# Reading a nanobody interface, edit by edit

The target is 6-carboxy-5,6,7,8-tetrahydropterin synthase, and the binder is a nanobody, a single antibody domain that reaches its target mainly through three loops, CDR1 to CDR3.

Target sequence: MFTLGVRDHVMIAHSFRGEIFGPAQRLHGATYVVDVEFKRRALDDDGLVVDIGLAHQALKAALEPLAYRNLDDLPEFAGRNTTTEFLARHIHGRMAAAIDAGDLGASASGIDAIRIVLHESHVAWAAFEGPVGDAARAG

Starting nanobody: QVQLQESGGGLVQAGGSLRLSCAASGNSFDLISLGWYRQAPGKEREFVAAIDEGGRTIYADSVKGRFTISRDNAKNTVYLQMNSLKPEDTAVYYCASDFLDYWGQGTQVTVSS

Structure prediction before any mutation:
């Protein structure tokens, strides 16, 4: 598939429940470098996967509710560990909703999948990839 | 590797001020954000503040309005300006990177009443 990627970052604070998490059981700062890869089997009539400017804007909007917050205080995450894997899937859902809302332009309905990568460091990351739009409904 | 070195700690009277510094070096990806933590005698380490490379910040509720975190990207240095200090602010203060568990050696802050 053709791929277009955009990158941003998000700084949050959170804590995890469970002895396996050791020091991360206490409130700590966490910054992720976030990659969003839009995947398309066929280019649109302009030869694009997606408008890169709109892709940047949509990613920024998807991160805004999380940015510079203590995620432990967000009701939508109550009772959940906001692990890197969990947040990758959550951000995927926000980006999928942005496509459905037309925020990435009319031709973006032809996007087949999105991959979200949250980098914890230059050597560690977690990702979620899943279908979007008509591909999600068909699959 | 990330290396972090704190300085600026000392003894100060309640109501006074101190400015801590953290000189950082390492991979720029791992230094996008830096934070301050503190550990009082007999207590668990606690979050104080964090700042990203763009200057946006998060503060613990206990220090909001009294402490200011700032950053000089040209020097790879993060600062903690501590005003209106209280005896309960007495602790060893650590600079740390996110996720990587890289810590400086710590600098002692003692606030006398």
């Amino acid at each position: 598939m053709f791929t277009l990627g955009v990158r941003d970052h998000v700084m949050i604070a959170h804590s995890f429940r469970g002895e396996i998490f050791g020091p991360a059981q206490r409130l700590h700062g966490a910054t992720y470098v976030v990659d969003v890869e839009f995947k398309r089997r066929a280019l649109d009539d302009d030869g694009l996967v997606v408008d890169i400017g709109l892709a940047h804007q949509a990613l920024k909007a998807a991160l805004e509710p999380l940015a510079y917050r203590n995620l432990d205080d967000l009701p939508e995450f109550a009772g959940r560990n906001t692990t890197t894997e969990f947040l990758a899937r959550h951000i995927h859902g926000r980006m999928a909703a942005a496509i459905d809302a037309g925020d990435l332009g009319a031709s973006a309905s032809g996007i087949d999948a999105i991959r979200i990568v949250l980098h914890e460091s230059h050597v560690a990351w977690a990702a979620f990839e899943g279908p979007v739009g008509d591909a999600a409904r068909a699959g | 590797q990330v290396q972090l070195q704190e300085s600026g700690g000392g003894l100060v009277q309640a109501g006074g001020s101190l400015r801590l510094s953290c000189a950082a070096s390492g991979n720029s990806f791992d230094l996008i954000s830096l934070g301050w933590y503190r550990q009082a005698p007999g207590k668990e380490r606690e979050f104080v503040a964090a700042i990203d490379e763009g200057g946006r910040t998060i503060y613990a509720d206990s220090v909001k309005g009294r402490f200011t975190i700032s950053r000089d990207n040209a020097k790879n240095t993060v600062y903690l300006q501590m005003n209106s200090l209280k005896p309960e602010d007495t602790a060893v203060y650590y600079c740390a990177s996110d996720f990587l568990d890289y810590w400086g050696q710590g600098t002692q802050v003692t606030v006398s009443s």

Residue numbers simply count along each chain as shown, so they do not follow an antibody numbering scheme. Structures and outcomes alike are computed: each variant is judged on its predicted interface, and nothing here is measured.

## The site

The nanobody sits on several target strands and the loops beside them. The surface is mixed: greasy side chains (Met11, Ile12, Val33), hydrogen-bonding ones (His9, Thr31, Tyr68, His122) and a positive charge at Arg26.

In the starting model, CDR1 places Phe29 against the target's Val33, His119, Ser121 and His122, while Asp30 hydrogen-bonds to His122. In CDR2, Asp52 hydrogen-bonds to the target's His9 and Tyr68, and Ile58 lies over Met11, Ile12, Ala13 and Tyr68. In CDR3, Asp98 hydrogen-bonds to Thr31 and to the backbone of Ala30 and Thr31. The framework helps too: the binder's Glu44 forms a salt bridge with the target's Arg26, and Phe47 covers Leu27 and His28.

Each variant below is built on the template, meaning the best design so far. A variant that improves on it becomes the new template.

## G54D

Gly54 is in CDR2 and has no steady contact with the target. The edit gives this position a negatively charged side chain.

The edit is predicted to be neutral, and the template stays. Asp54 does gain a hydrogen bond to the target's His9. Since the outcome hardly moves, that extra bond probably adds little to what Asp52 already does there.

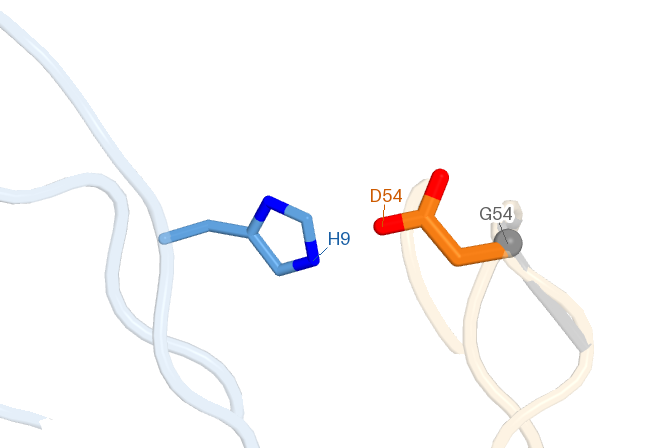
Close-up of G54D, with the old side chain in gray, the new one in orange and the target's His9 in blue. Dashes in these pictures mark polar contacts in a single prediction; some don't hold up in repeat predictions, and the text doesn't count them.

## D30K, I58M and L100N

This variant carries three edits. Asp30 in CDR1 hydrogen-bonds to the side chain and backbone of the target's His122. Ile58 in CDR2 covers Met11, Ile12, Ala13 and Tyr68. Leu100 in CDR3 has no steady contact.

The combination is predicted to be strongly deleterious, so the template is kept. The model finds no reliable placement for this binder, which leaves no new contacts to read. Reversing the charge at position 30 may contribute, but the three edits cannot be separated here.

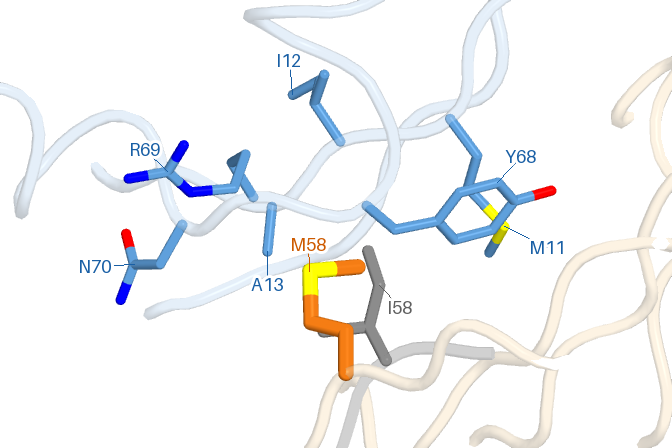
Close-up of I58M, with the target's Met11, Ile12, Ala13, Tyr68, Arg69 and Asn70.

## L31I

Leu31 is in CDR1, between two residues that touch the target, yet it makes no steady contact itself. The edit swaps one greasy side chain for another of the same size and a different shape.

The modelled interface improves, and the L31I variant becomes the template. Ile31 does not touch the target either, so the contacts do not explain the gain. An indirect effect on the shape of CDR1 is possible, but unproven.

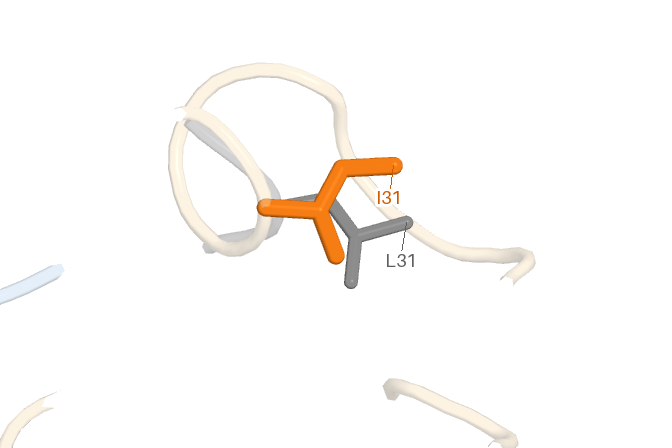
Close-up of L31I, where no target residue is close enough to be drawn.

## D98E

Asp98 in CDR3 lies against the target's Gly29, Ala30 and Thr31. Its side chain hydrogen-bonds to Thr31 and to the backbone of Ala30 and Thr31. Glutamate keeps the charge but is one carbon longer.

On this template the edit is predicted to be deleterious, and it is not carried forward. Glu98 still rests on Ala30 and Thr31, but the hydrogen bonds are gone, as is a backbone one between the binder's Phe99 and the target's Gly29. The longer side chain probably fits this spot less well.

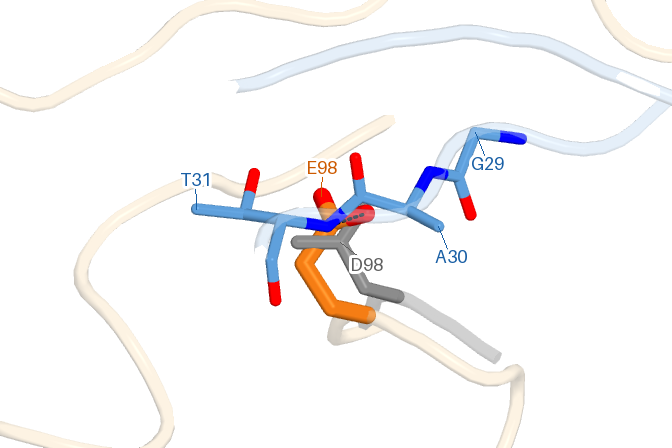
Close-up of D98E, with the target's Gly29, Ala30 and Thr31.

## N27Q, F29H and I58L

Asn27 in CDR1 only grazes the target's His122. Phe29, also in CDR1, covers Val33, His119, Ser121 and His122. Ile58 in CDR2 sits over Met11, Ile12, Ala13 and Tyr68.

Together these edits are predicted to be strongly deleterious, and the template is unchanged. Gln27 and His29 have no steady contact, and Asp30 loses its hydrogen bonds to His122. Leu58 still holds Ala13 and Tyr68 and adds Arg69. The more polar ring of histidine may suit the Phe29 site poorly, though this variant does not isolate it.

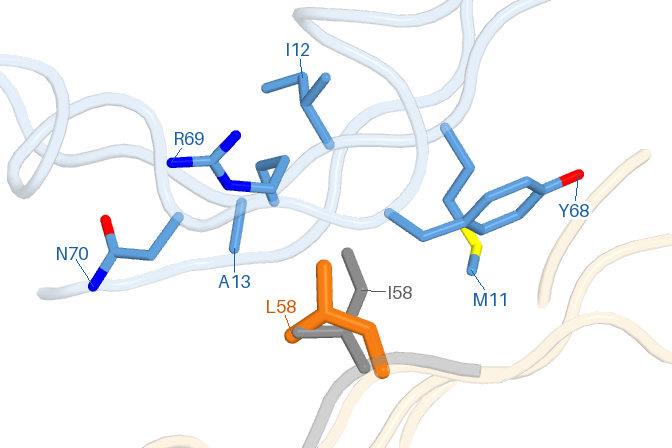
Close-up of I58L in this variant, with the target's Met11, Ile12, Ala13, Tyr68, Arg69 and Asn70.

## I51Q

Ile51 in CDR2 makes only a slight contact with the target's Met11. The edit replaces a greasy side chain with a polar one.

The modelled interface deteriorates, and the template holds. Gln51 grazes Met11 just as Ile51 did, but Phe29 loses Val33, His119 and Ser121. A polar side chain may be poorly suited to this position, although its own contact does not show why.

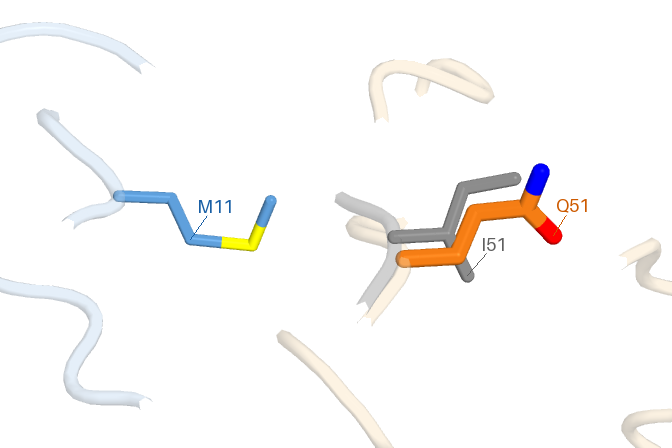
Close-up of I51Q, with the target's Met11.

## D30L, S33T and D98T

All three residues make hydrogen bonds in the template: Asp30 to the target's His122, Ser33 to Thr31, and Asp98 to Thr31 and the neighboring backbone. Ser33 also touches Met11.

This variant is predicted to be strongly deleterious and is set aside. No dependable pose emerges, so the new side chains cannot be placed. Threonine at 98 lacks the negative charge of aspartate, which is one possible cause among three.

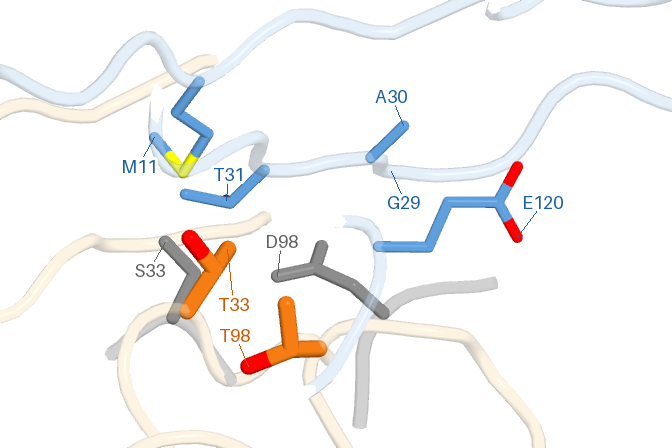
Close-up of D98T and S33T, with the variant laid onto the earlier design's pose and the target's Met11, Gly29, Ala30, Thr31 and Glu120.

## D30G

Here Asp30 is edited alone. Glycine removes the side chain that hydrogen-bonds to the target's His122.

The edit is predicted to be neutral, so the template remains. Gly30 has no steady contact, and Phe29 drops Val33, His119 and Ser121 while keeping its place by His122. The hydrogen bonds of Asp30 therefore seem to contribute little overall.

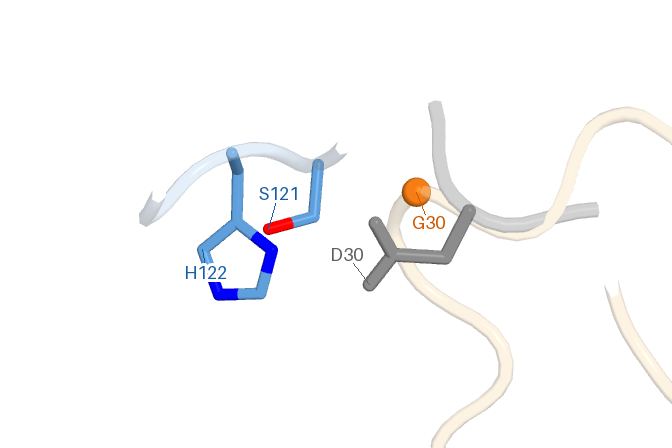
Close-up of D30G, with the target's Ser121 and His122.

## D52I

Asp52 in CDR2 hydrogen-bonds to the target's His9 and Tyr68 and also touches Met11. Isoleucine is greasy and uncharged.

This single edit is predicted to be strongly deleterious, and the template stays in place. The binder no longer has a trustworthy pose. Isoleucine's side chain cannot hydrogen-bond to His9 or Tyr68, which is the likely reason.

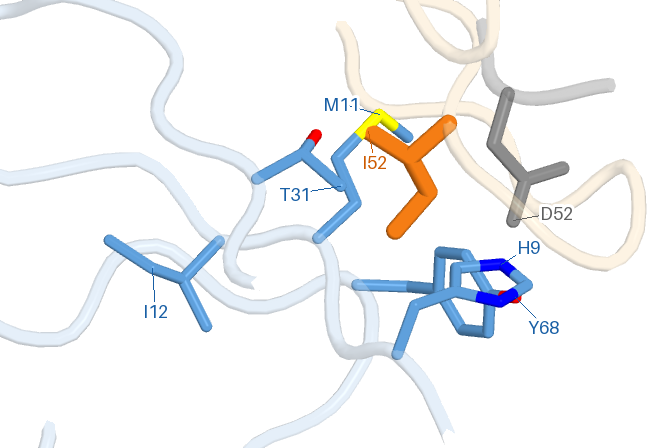
Close-up of D52I, with the variant laid onto the earlier design's pose and the target's His9, Met11, Ile12, Thr31 and Tyr68.

## F29Y, D30Y and I58S

Phe29 covers the target's Val33, His119, Ser121 and His122, Asp30 hydrogen-bonds to His122, and Ile58 covers Met11, Ile12, Ala13 and Tyr68. The edits put tyrosine at both CDR1 positions and a small polar serine at 58.

The set is predicted to be strongly deleterious, and nothing is carried forward. Again the pose is too uncertain to give contacts. Serine offers much less greasy surface than isoleucine, a plausible part of the loss, but the edits are not separated.

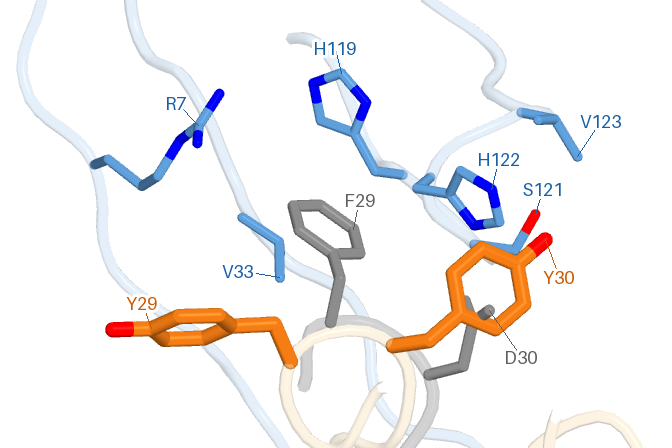
Close-up of F29Y and D30Y, with the variant laid onto the earlier design's pose and the target's Arg7, Val33, His119, Ser121, His122 and Val123.

## I32L

Ile32 in CDR1 rests on the target's His9 and Thr31. Leucine is equally greasy, with its branch one carbon further out.

The edit is predicted to be neutral, and the template does not change. Leu32 keeps Thr31 but loses His9, and Asp52 loses its hydrogen bond to His9. The similar size and greasiness of the two side chains may explain why the change is tolerated.

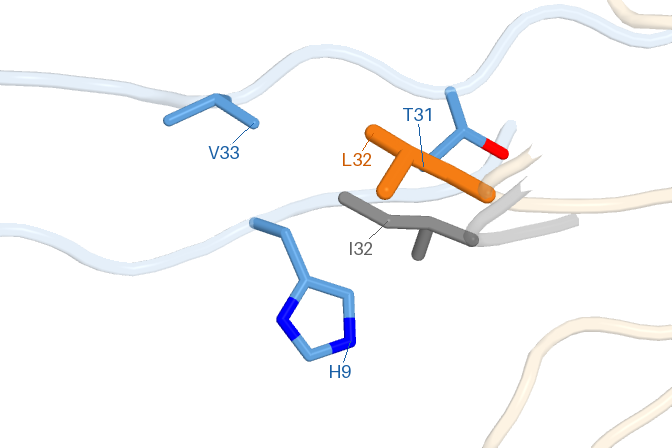
Close-up of I32L, with the target's His9, Thr31 and Val33.

## I32Y, I58Y and L100M

Ile32 touches the target's His9 and Thr31, and Ile58 covers Met11, Ile12, Ala13 and Tyr68. In this template Leu100 in CDR3 rests on Pro23 and His28. Two edits bring in bulky aromatic rings, and the third a flexible methionine.

The combination is predicted to be strongly deleterious, so the template survives. The placement is unreliable and shows no usable contacts. The added bulk of two tyrosines may be hard to fit, but no single edit can be blamed.

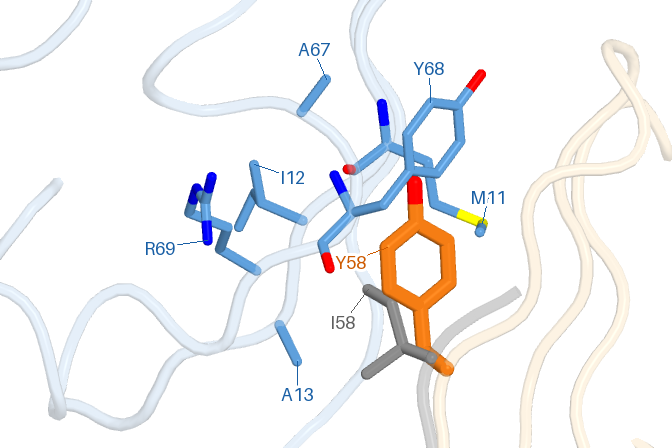
Close-up of I58Y, with the variant laid onto the earlier design's pose and the target's Met11, Ile12, Ala13, Ala67, Tyr68 and Arg69.

## F29S

Phe29 is now edited alone. Its ring covers the target's Val33, His119, Ser121 and His122, and serine is small and polar.

The edit is predicted to be strongly deleterious, and the template is retained. The model loses confidence in where the binder sits. Serine cannot replace the greasy, aromatic surface of phenylalanine, which probably accounts for the result.

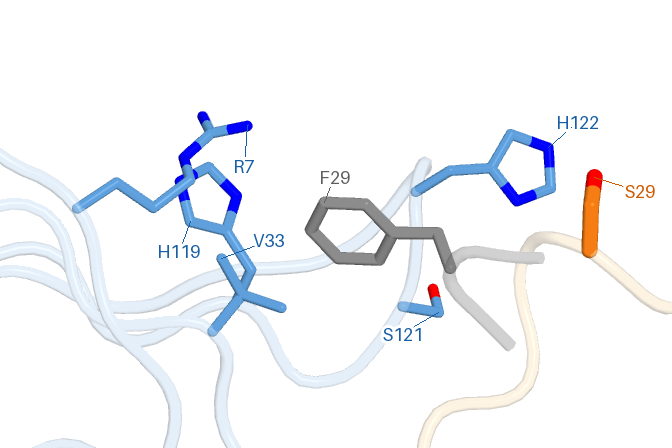
Close-up of F29S, with the variant laid onto the earlier design's pose and the target's Arg7, Val33, His119, Ser121 and His122.

## I58L

Ile58, over the target's Met11, Ile12, Ala13 and Tyr68, now changes to leucine on its own.

The edit is predicted to be neutral, leaving the template as it is. Leu58 gives up Met11, keeps the other three and gains Arg69. One greasy side chain seems to stand in for the other. This also suggests that I58L is not the main problem in the earlier triple with N27Q and F29H.

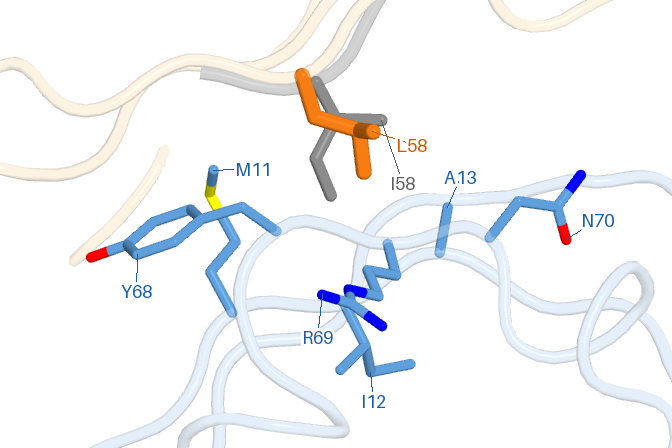
Close-up of I58L, with the target's Met11, Ile12, Ala13, Tyr68, Arg69 and Asn70.

## E53V, R56G and D98E

Two of these edits are in CDR2: Glu53 grazes the target's His9, and Arg56 lies against Tyr68. The third, D98E, again replaces the aspartate that hydrogen-bonds around Ala30 and Thr31.

The modelled interface improves, and this triple becomes the template. Val53 still grazes His9, Gly56 only brushes Met11 and Tyr68, and Glu98 barely reaches Thr31 and Glu120. Contacts are mostly lost, so they do not explain the gain. Because D98E alone is deleterious on the same template, the CDR2 edits presumably outweigh it, but which one matters is unknown.

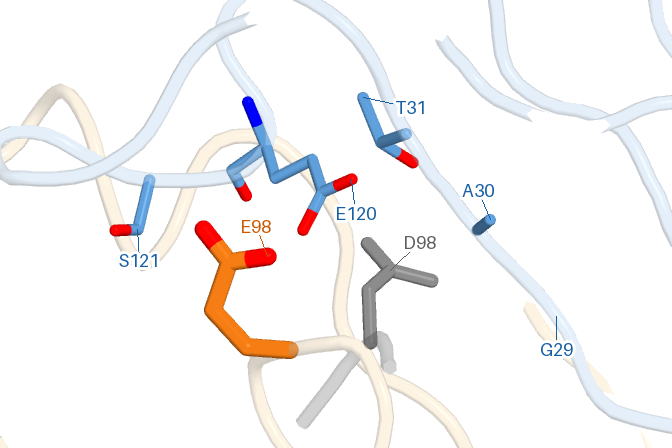
Close-up of D98E in this variant, with the target's Gly29, Ala30, Thr31, Glu120 and Ser121.

## I32L, S33I and D52E

Ile32 touches the target's His9 and Thr31. Ser33 hydrogen-bonds to Thr31 and touches Met11. Asp52 hydrogen-bonds to His9 and Tyr68.

The combination is predicted to be strongly deleterious, and the template is kept. No clear pose remains to be read. Isoleucine at 33 cannot make serine's side-chain hydrogen bond, and glutamate at 52 is longer than aspartate. Either could contribute.

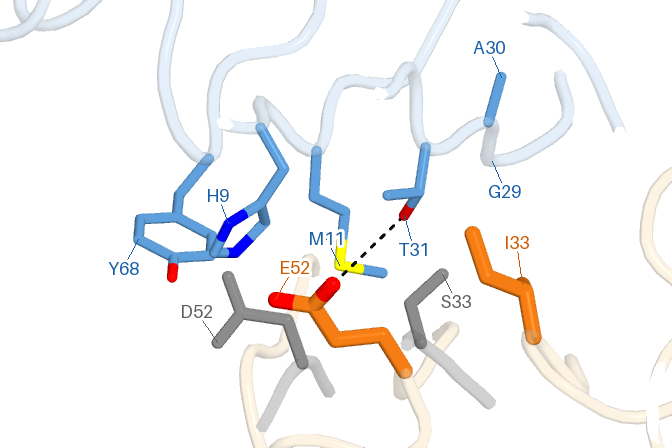
Close-up of D52E and S33I, with the target's His9, Met11, Gly29, Ala30, Thr31 and Tyr68.

## L100G

Leu100 in CDR3 now only grazes the target's Pro23. Glycine removes its side chain altogether.

This edit is predicted to be strongly beneficial, and the variant becomes the template. Gly100 forms a backbone-to-backbone hydrogen bond with the target's Glu120, and Glu98 forms one with Thr31. Phe47 and Glu98 both reach Gly29, while Ile32 lets go of Thr31. With no side chain in the way, CDR3 can probably settle closer to the target.

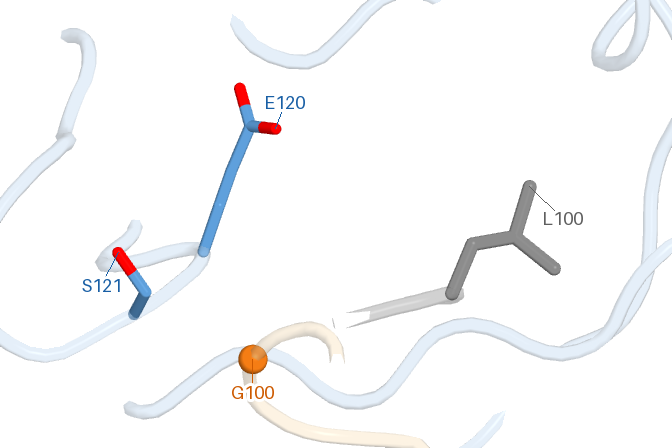
Close-up of L100G, with the old binder laid onto the new pose and the target's Glu120 and Ser121.

## I51P

Ile51 in CDR2 barely meets the target's Met11. Proline is greasy too, but its ring restricts the backbone.

The edit is predicted to be strongly deleterious, so the template stands. The binder's position becomes uncertain and no contacts can be assigned. Proline's rigidity may disturb the shape of CDR2.

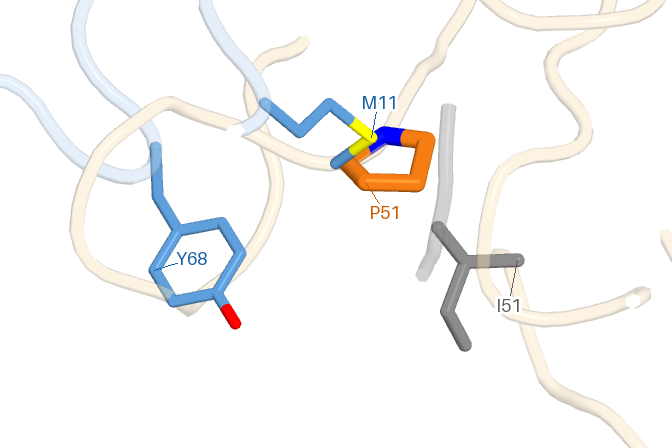
Close-up of I51P, with the variant laid onto the earlier design's pose and the target's Met11 and Tyr68.

## The final design

The best design carries L31I, E53V, R56G, D98E and L100G, and its modelled interface is much better than the starting one.

Final nanobody: QVQLQESGGGLVQAGGSLRLSCAASGNSFDIISLGWYRQAPGKEREFVAAIDVGGGTIYADSVKGRFTISRDNAKNTVYLQMNSLKPEDTAVYYCASEFGDYWGQGTQVTVSS

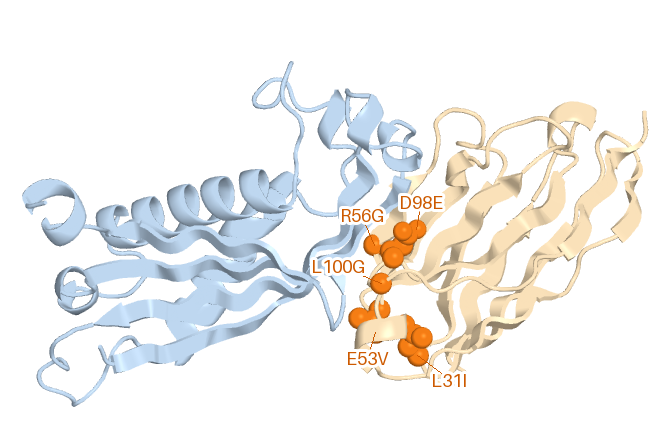
The whole final complex, with the target in pale blue, the binder in pale orange and the side chains that differ from the start as orange spheres.

## What this target wants from a binder

The predictions favor a greasy, aromatic side chain at position 29, facing the target's Val33 and the His119 to His122 stretch. Serine fails there alone; histidine and tyrosine fail only in company, so they are less certain. Position 52 favors aspartate, which hydrogen-bonds to His9 and Tyr68. Isoleucine fails there, and glutamate is doubtful.

Position 58 favors isoleucine or leucine over Ile12, Ala13 and Tyr68, and position 32 accepts the same pair. Position 51 favors isoleucine: avoid glutamine and, above all, proline, even though this residue hardly touches the target.

In CDR3, glycine at 100 is the clearest gain, bringing backbone hydrogen bonds to the target's Glu120 and Thr31. Position 98 is best kept acidic. Aspartate beats glutamate in the one direct comparison, yet glutamate works in the final design, where aspartate is untested.

Some positions are forgiving. Asp30 can become glycine, and Gly54 can become aspartate, with little predicted change. Serine at 33 is the safe choice, since its replacements appear only in failed combinations. The framework contacts, including Glu44 with the target's Arg26, are never edited, so their value is untested.

The broader lesson is that counting contacts is not enough: L31I helps without touching the target, while D30G loses hydrogen bonds at little predicted cost.